The starting design is a nanobody modelled against a putative DNA packaging protein from Paeniclostridium, or possibly one domain of it.

Target sequence: MILTLEETKKFLKVDFDDDDEDIQDCIDAAEEYLKDATGKEFTSENKRAKRYCKILVNEWYKDKGLMEEEKRKKRVRFSLQTIMTQLKYGD

Starting nanobody: QVQLQESGGGLVEAGGSLRLSCLGSGLYSSLGSTGWFRQAPGKEREFVASISRSGRYTNYADSVKGRFTISRDNAKNTVYLQMSSLKPEDTAVYYCAGSRLFYGIVWGQGTQVTVSS

Folding the sequences together gives this model.
């Protein structure tokens, strides 16, 4: 486990419970994607893995429409690729 | 990779209904928002509807509001477009599309919807 629900709600600035199942689904999907992409298992002790999952969860949870902000998504993609390289080859 | 496959298109009389399906395969969990676009002959592809990953948030083009409904069944990796009160102007190839974080938008192959008067 990399992220808890409570810490994830905190960084998303969600102070209600109605989305708990959706947020947990995003957490689970992000952790599964990271495991599949790297072939490694991480814990909350790896700060880069935690940052990676936070970015993924934020993007998925806040994605309200299909053709939103391609420039922002391009910047997010670049950040994720940089961190992924560090996770695969740096640690 | 994730792949999208549309189904449910066909010929229907004006005022009728159709339900389009978009089945996802592969790394379906890597998609964010999913939705529908359409392209009539000689026109640019236009947005029809989208639904967020969770299904909580939907968006519709003004031309289809009140007539079309998008929904999602994550257990089946499927997004639906229920089209009602169809008009000849709705005639188009309908494409399923999904937002990917790393590779932009993935597109399906399209399904033809033809609305006769």
């Amino acid at each position: 486990m990399i992220l808890t629900l409570e810490e994830t709600k905190k960084f998303l600035k969600v102070d209600f419970d109605d989305d708990d199942e959706d947020i947990q689904d995003c957490i689970d999907a992000a952790e599964e994607y990271l495991k599949d992409a790297t072939g490694k298992e991480f814990t909350s002790e790896n700060k880069r893995a935690k940052r990676y999952c936070k970015i993924l969860v934020n993007e998925w949870y806040k994605d309200k429409g299909l053709m939103e902000e391609e420039k922002r998504k391009k910047r997010v993609r670049f950040s994720l690729q940089t961190i992924m390289t560090q996770l695969k080859y740096g640690d | 990779q994730v792949q999208l496959q549309e189904s449910g298109g066909g010929l229907v009389e004006a005022g009728g209904s159709l339900r389009l399906s978009c089945l996802g395969s592969g790394l379906y969990s890597s998609l964010g928002s999913t939705g529908w676009f359409r392209q009539a002959p000689g026109k640019e592809r236009e947005f029809v509807a989208s639904i967020s990953r969770s299904g909580r948030y939907t968006n519709y083009a003004d031309s289809v509001k009140g007539r079309f409904t998008i929904s999602r069944d994550n257990a089946k990796n499927t997004v639906y477009l229920q089209m009602s009160s169809l008009k000849p102007e709705d005639t188009a190839v309908y494409y399923c599309a999904g937002s990917r974080l790393f590779y932009g938008i993935v597109w399906g192959q399209g399904t033809q919807v033809t609305v006769s008067s």

Every structure and every effect on binding described here is computed, not measured. Residues are numbered sequentially along each chain, with no antibody numbering scheme.

The binder's CDR1 and neighbouring framework meet a target loop running from Asp63 to Leu66. CDR2 touches that loop too and reaches the target's Asp19, Asp22 and Trp60, while CDR3 lies against helices bearing the target's Tyr33, Arg77 and Leu80. Each mutant is built on the running best and compared with it, beginning with this design.

Q: The first mutant has serine in place of Gly32 in CDR1 and lysine in place of Arg53 in CDR2. Gly32 grazes the target's Trp60 and Asp63, and Arg53 rests on Trp60. Is the pair predicted to be affinity-enhancing, affinity-reducing or neutral?

A: Affinity-reducing. The binder no longer settles into a reliable position. Lysine keeps the charge but lacks arginine's flat end, which suits an aromatic ring, though either replacement could be responsible.

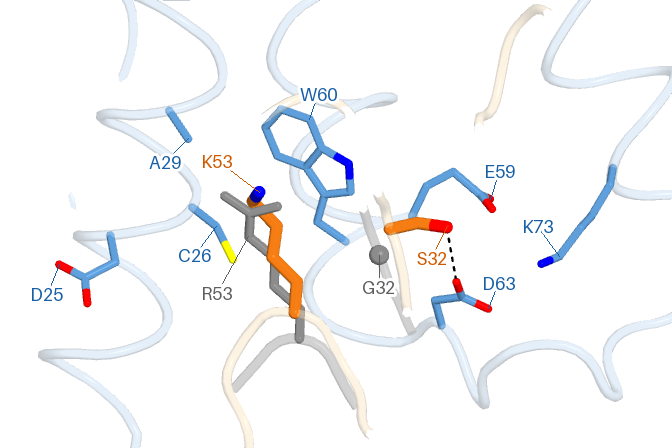
Lys53 and Ser32 near the target's Trp60 and Asp63, with old side chains gray, new ones orange and target residues blue. The close-ups each come from a single predicted structure, whose polar contacts are dashed; the text goes by what most predictions agree on, which may be fewer bonds.

Q: Swap in valine in place of Ser50, aspartate in place of Tyr57 and tyrosine in place of Phe102. The first two, in CDR2, touch the target's Leu66 and Lys64 respectively; Phe102, in CDR3, meets its Tyr33, Leu80 and Gln81. Does the predicted hold change?

A: Yes, it weakens. The modelled placement becomes uncertain, and this mutant cannot apportion the loss among its replacements.

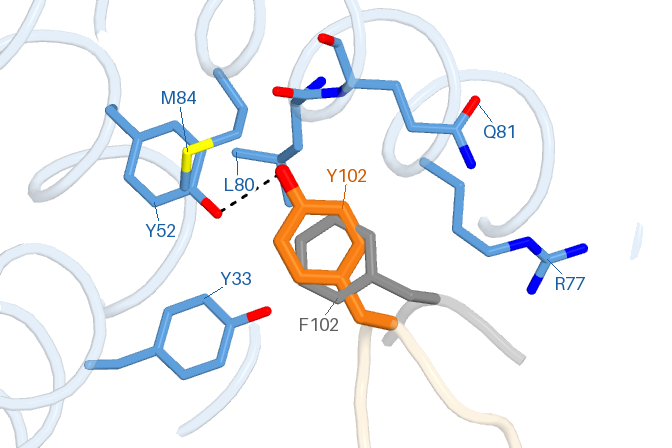
Tyrosine in place of Phe102, near the target's Tyr33, Leu80 and Gln81.

Q: Ser29 in CDR1 brushes the target's Ala29 and Trp60, and Tyr103 in CDR3 brushes its Arg77. Is predicted binding impaired by threonine in place of Ser29 with asparagine in place of Tyr103?

A: Yes, impaired, with no dependable arrangement of the complex. Such light contacts do not explain the loss.

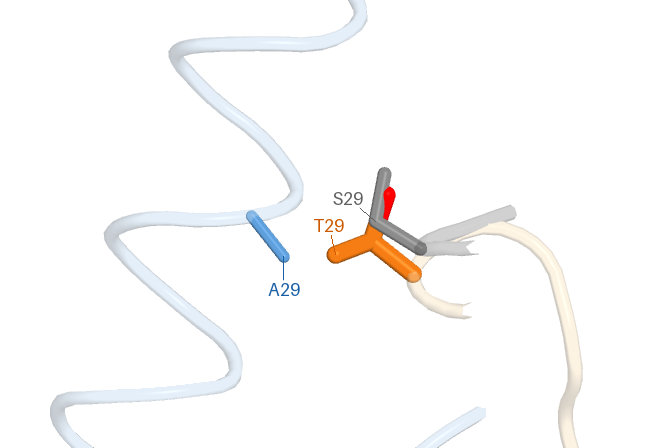
Threonine in place of Ser29, beside the target's Ala29.

Q: Assume glycine in place of Phe102, whose ring sits against the target's Tyr33, Leu80 and Gln81. Is binding predicted to drop?

A: Yes, predicted to drop, and the binder's position is left in doubt. Glycine probably leaves a largely hydrophobic patch uncovered, and may loosen CDR3.

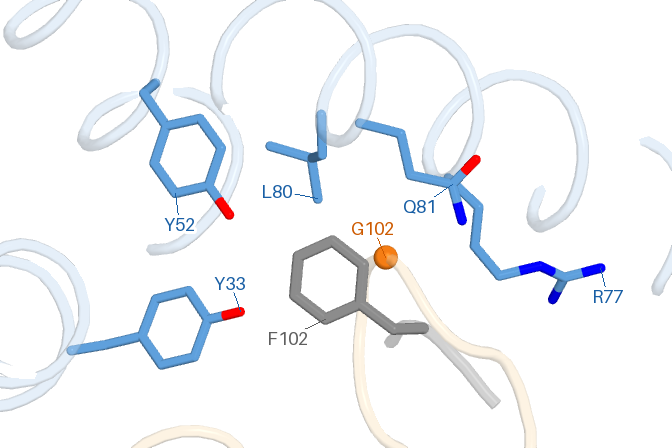
Glycine in place of Phe102, near the target's Tyr33, Leu80 and Gln81.

Q: Take methionine in place of Thr34 in CDR1 and lysine in place of Ile105 in CDR3. Thr34 skims the target's Leu66, while Ile105 has no lasting contact. Is the predicted effect enhancing, reducing or neutral?

A: Neutral, so the starting design remains the running best. Met34 still only skims Leu66, Lys105 leans on it, and the binder's Leu27 and Ser29 reach the target's Glu32. These additions bring no clear benefit.

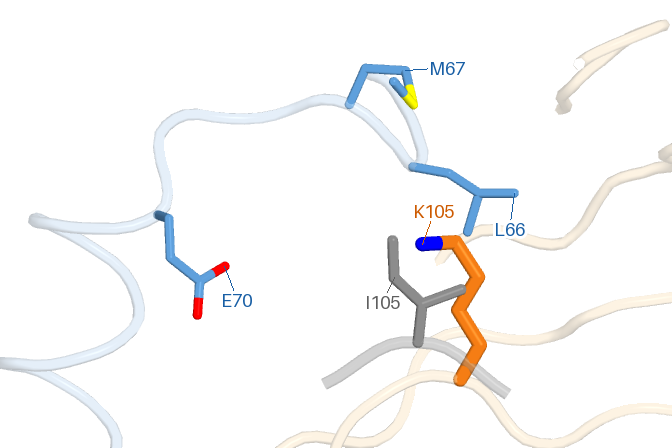
Lysine in place of Ile105, near the target's Leu66, Met67 and Glu70.

Q: Ser33 in CDR1 hydrogen-bonds to the side chain and backbone of the target's Asp63 and lies against Gly65 and Leu66. With threonine in place of Ser33, is the binder expected to hold on any differently?

A: Yes, it is expected to lose hold, and no convincing binding position emerges. The hydroxyl survives, so the extra methyl group probably crowds a close fit against the loop.

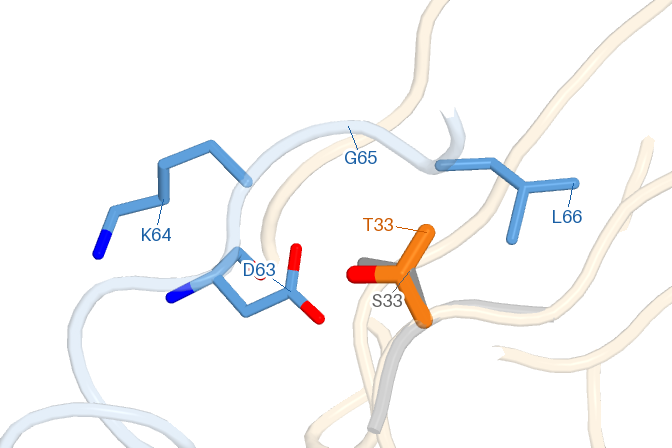
Threonine in place of Ser33, laid onto the earlier design's pose beside the target's Asp63 to Leu66.

Q: Gly104 in CDR3 makes only glancing contact with the target's Arg77. Is modelled binding impaired by valine in place of Gly104?

A: Yes, impaired, and the placement becomes unreliable. CDR3 may need glycine's backbone freedom here, or lack room for a branched side chain.

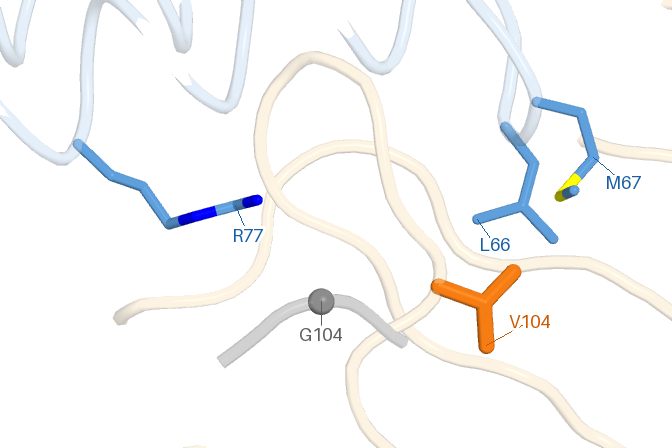
Valine in place of Gly104, laid onto the earlier design's pose near the target's Leu66, Met67 and Arg77.

Q: Assume tyrosine in place of Phe102 on its own, at the patch formed by the target's Tyr33, Leu80 and Gln81. Is binding predicted to drop?

A: Yes, it is, with no well-defined complex. An added hydroxyl may be hard to accommodate there. Together with the glycine result, this suggests the site prefers a large, wholly nonpolar side chain.

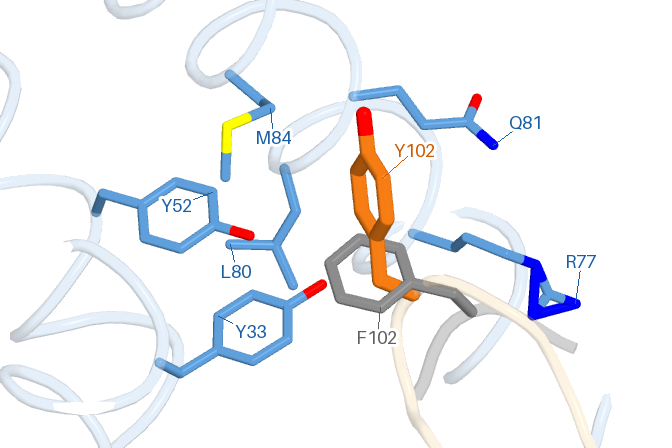
Tyrosine alone in place of Phe102, near the target's Tyr33, Leu80 and Met84.

Q: Consider arginine in place of both Gly32, which grazes the target's Trp60 and Asp63, and Tyr57, which rests on its Lys64. Is this predicted to enhance affinity, reduce it or leave it level?

A: To reduce it, leaving the binder without a settled position. Position 32 may have little room, and Arg57 could be repelled by the target's Lys64, but the two effects are not separated.

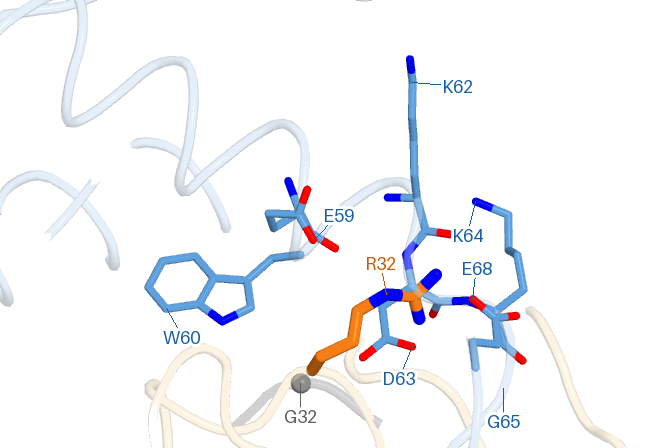
Arginine in place of Gly32, laid onto the earlier design's pose near the target's Trp60, Asp63 and Lys64.

Q: Swap in phenylalanine in place of Leu31, threonine in place of Ser33 and leucine in place of Ile105. Leu31 in CDR1 brushes the target's Trp60, Ser33 bonds to its Asp63, and Ile105 has no steady partner. Does the predicted hold change?

A: Yes, it weakens, and the fit is again uncertain. Thr33 is unfavorable by itself and may suffice, so little is learned about the other two.

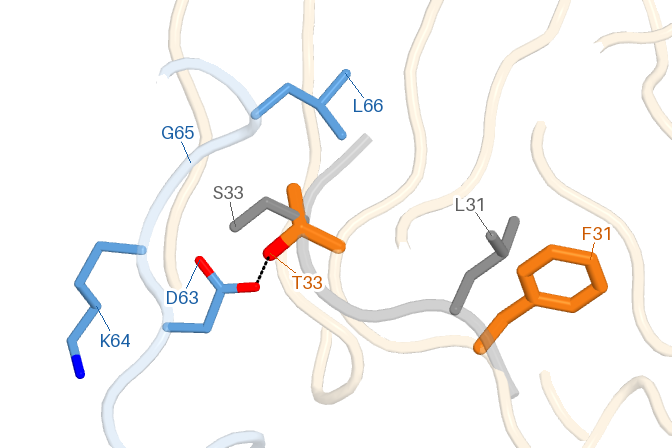
Thr33 and Phe31 in the binder, with the target's Asp63 to Leu66.

Q: Gly98, at the base of CDR3, lightly touches the target's Leu66. Is predicted binding impaired by alanine in place of Gly98?

A: Yes, impaired, with no trustworthy placement. Even a methyl group may disturb the base of CDR3 or take up space that the target's loop needs.

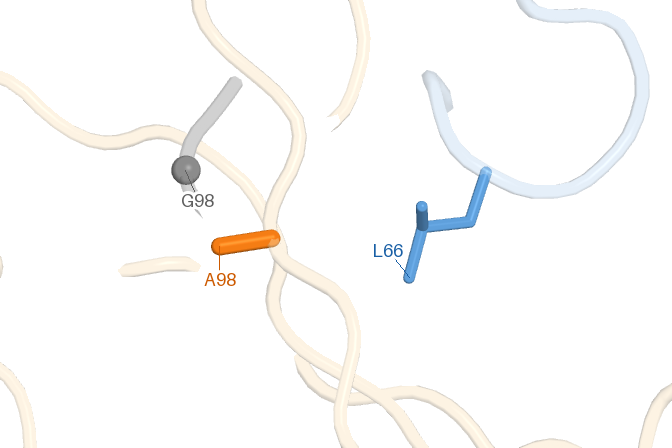
Alanine in place of Gly98, beside the target's Leu66.

Q: Assume phenylalanine in place of Ser50, which lies against the target's Leu66. Is binding predicted to drop?

A: Yes, sharply, and the complex cannot be modelled with confidence. A ring might seem a good partner for leucine, but it probably blocks the target loop's close approach.

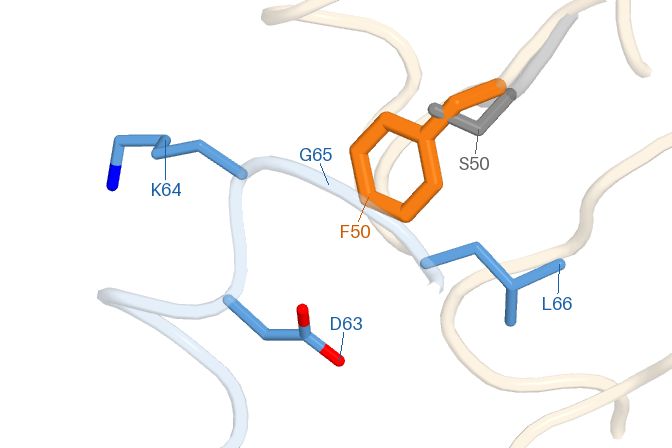
Phenylalanine in place of Ser50, laid onto the earlier design's pose beside the target's Asp63 to Leu66.

Q: Take lysine in place of both Arg53 and Asn59 in CDR2. Arg53 rests on the target's Trp60, and Asn59 hydrogen-bonds to the backbone of its Lys64. Is the predicted effect enhancing, reducing or neutral?

A: Reducing, with the binder's position unresolved. Lys59 could sacrifice that bond and add like charge near Lys64. Both mutants containing Lys53 lose ground, but neither isolates it.

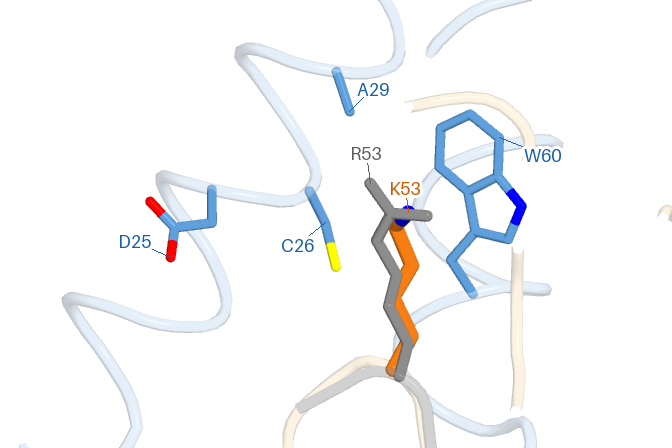
Lysine in place of Arg53, near the target's Asp25, Ala29 and Trp60.

Q: Ser54 in CDR2 sits against the target's Asp22. With glycine in place of Ser54, is the binder expected to hold on any differently?

A: Yes, it is expected to hold on better, and this mutant becomes the running best. Gly54 hardly meets Asp22, but the binder's Arg56 now touches the target's Asp18, and Tyr57 contacts and hydrogen-bonds to its Asp19. Glycine probably lets CDR2 settle closer to this acidic loop.

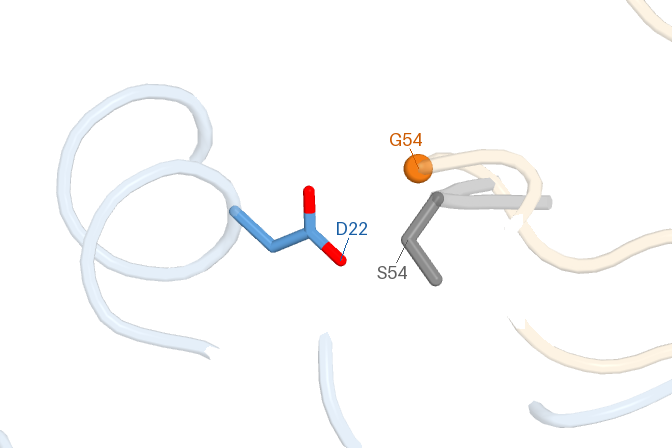
Glycine in place of Ser54, beside the target's Asp22.

Q: In CDR1, Ser29 brushes the target's Ala29 and Trp60, while Ser30 touches its Tyr33 and bonds through the backbone to Trp60. Is predicted binding impaired by phenylalanine in place of Ser29 with leucine in place of Ser30?

A: Not at all; it is enhanced, and both join Gly54 in the running best. Phe29 covers the target's Ala29 and Tyr33, while Leu30 nestles against Tyr33 and Trp60 and keeps the backbone bond. The pair likely buries more hydrophobic surface, though their separate shares are unknown.

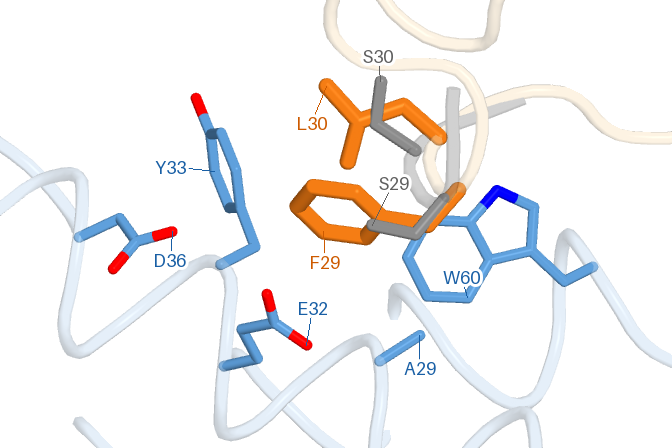
Phe29 and Leu30 in the binder, with the target's Ala29, Tyr33 and Trp60.

Q: Assume serine in place of Gly35, aspartate in place of Tyr57 and proline in place of Leu101. Gly35 in CDR1 skims the target's Leu66, and Tyr57 engages its Asp19 and Lys64. Leu101 in CDR3 touches its Glu59 and Leu80 and bonds through the backbone to Arg77. Is binding predicted to drop?

A: Yes, steeply. Ser35 bonds to the backbone of the target's Gly65 and Pro101 meets its Leu56, but Asp57 retains only Lys64. The binder shifts, and its Tyr28 and Leu31 gain contacts as Phe29 and Leu30 lose some. The lost bond to Asp19 may contribute.

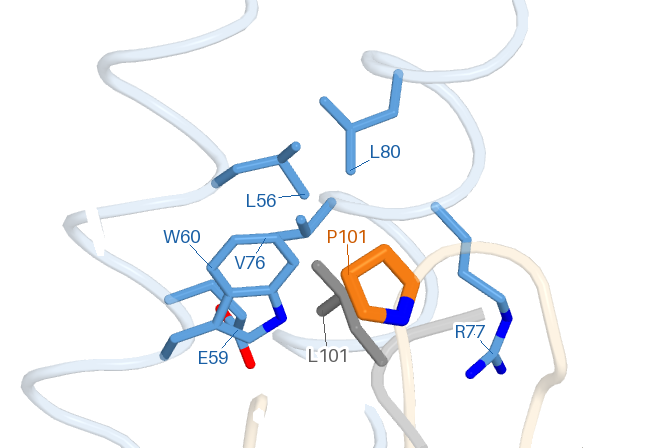
Proline in place of Leu101, near the target's Leu56, Trp60 and Leu80.

Q: Now take only aspartate in place of Tyr57, which hydrogen-bonds to the target's Asp19 and rests on its Lys64. Is it predicted to be affinity-enhancing, affinity-reducing or neutral?

A: Strongly affinity-reducing, with no reliable placement. Aspartate gives up the ring and probably repels Asp19, whatever attraction Lys64 offers. This replacement could account for the previous mutant's loss.

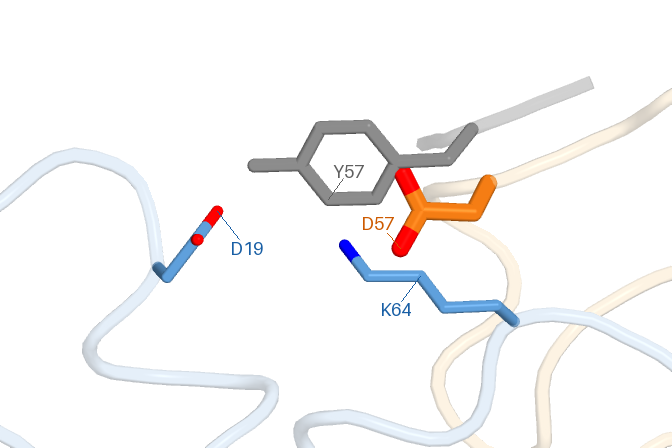
Aspartate in place of Tyr57, with the target's Asp19 and Lys64.

Q: Swap in proline in place of Leu101 and arginine in place of Ile105. Leu101 engages the target's Glu59, Arg77 and Leu80, and Ile105 now grazes its Leu66. Does the predicted hold change?

A: Yes, it weakens. Pro101 moves onto the target's Leu56 and Trp60, and Arg105 bonds to the backbone of Leu66 but lies near the target's positively charged Lys73. The binder's Phe29 also leaves Ala29. These costs may outweigh small gains at its Ser33 and Phe102.

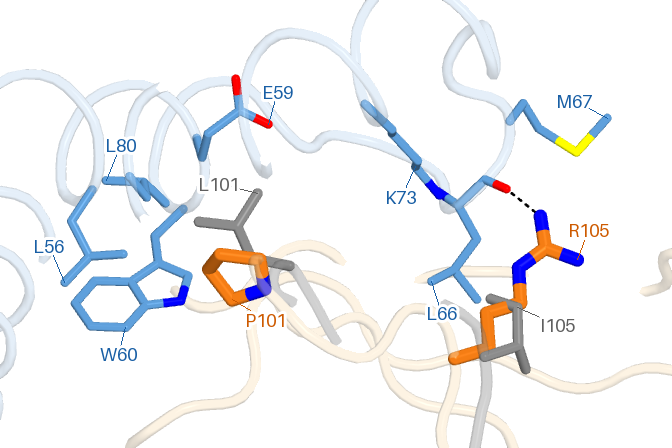
Pro101 and Arg105 in the binder, with the target's Leu56, Trp60, Leu66 and Lys73.

Q: Gly35 and Ile105 both skim the target's Leu66, and Leu101 engages its Glu59, Arg77 and Leu80. Is predicted binding impaired by serine in place of Gly35, proline in place of Leu101 and arginine in place of Ile105?

A: Not at all; it is greatly enhanced, giving a new running best. Ser35 and Arg105 both bond to the backbone of the target's Gly65, Arg105 no longer crowds Lys73, and Pro101 rests on Leu56 and Trp60. The target's Leu66 trades the binder's Phe37 and Ser50 for Phe47, while Phe37 takes up its Met67. Only Ser35 distinguishes this mutant from the previous one, so it is decisive in this combination, probably by reseating the target loop.

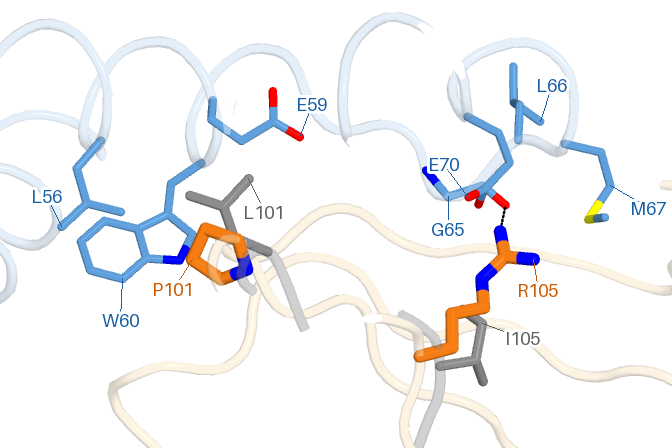
Pro101 and Arg105 in the Ser35 mutant, with the target's Leu56, Trp60, Gly65 and Leu66.

That mutant is the best overall, carrying Phe29, Leu30, Ser35, Gly54, Pro101 and Arg105. It has a confidently modelled interface and is predicted to bind far better than the starting design.

Final nanobody: QVQLQESGGGLVEAGGSLRLSCLGSGLYFLLGSTSWFRQAPGKEREFVASISRGGRYTNYADSVKGRFTISRDNAKNTVYLQMSSLKPEDTAVYYCAGSRPFYGRVWGQGTQVTVSS

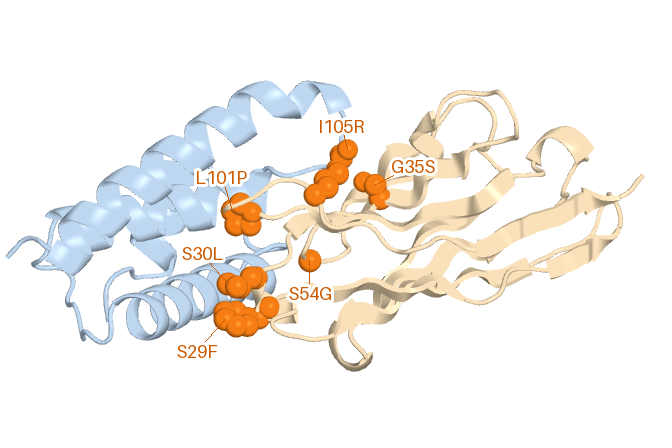
The whole final complex, with the target pale blue, the binder pale orange and side chains that differ from the start as orange spheres.

The predictions favor nonpolar cover for the target's helical face around Ala29, Tyr33, Leu56, Trp60 and Leu80, supplied by the binder's Phe29, Leu30, Pro101 and Phe102. Against the target loop from Asp63 to Met67, they favor small hydrogen-bonding serines at binder positions 33, 35 and 50, flanked by the framework's Phe37 and Phe47. Pro101 and Arg105 are favored only as a set with Ser35. The target's acidic Asp18, Asp19 and Asp25 suit the binder's Arg53 and Arg56, which form salt bridges, and Tyr57, which donates a hydrogen bond, apparently helped by Gly54.

The predictions disfavor added bulk at binder positions 33, 50, 98 and 104, aspartate at 57, and glycine or tyrosine at 102. More tentatively, they also argue against placing positive charge close to the target's Lys73.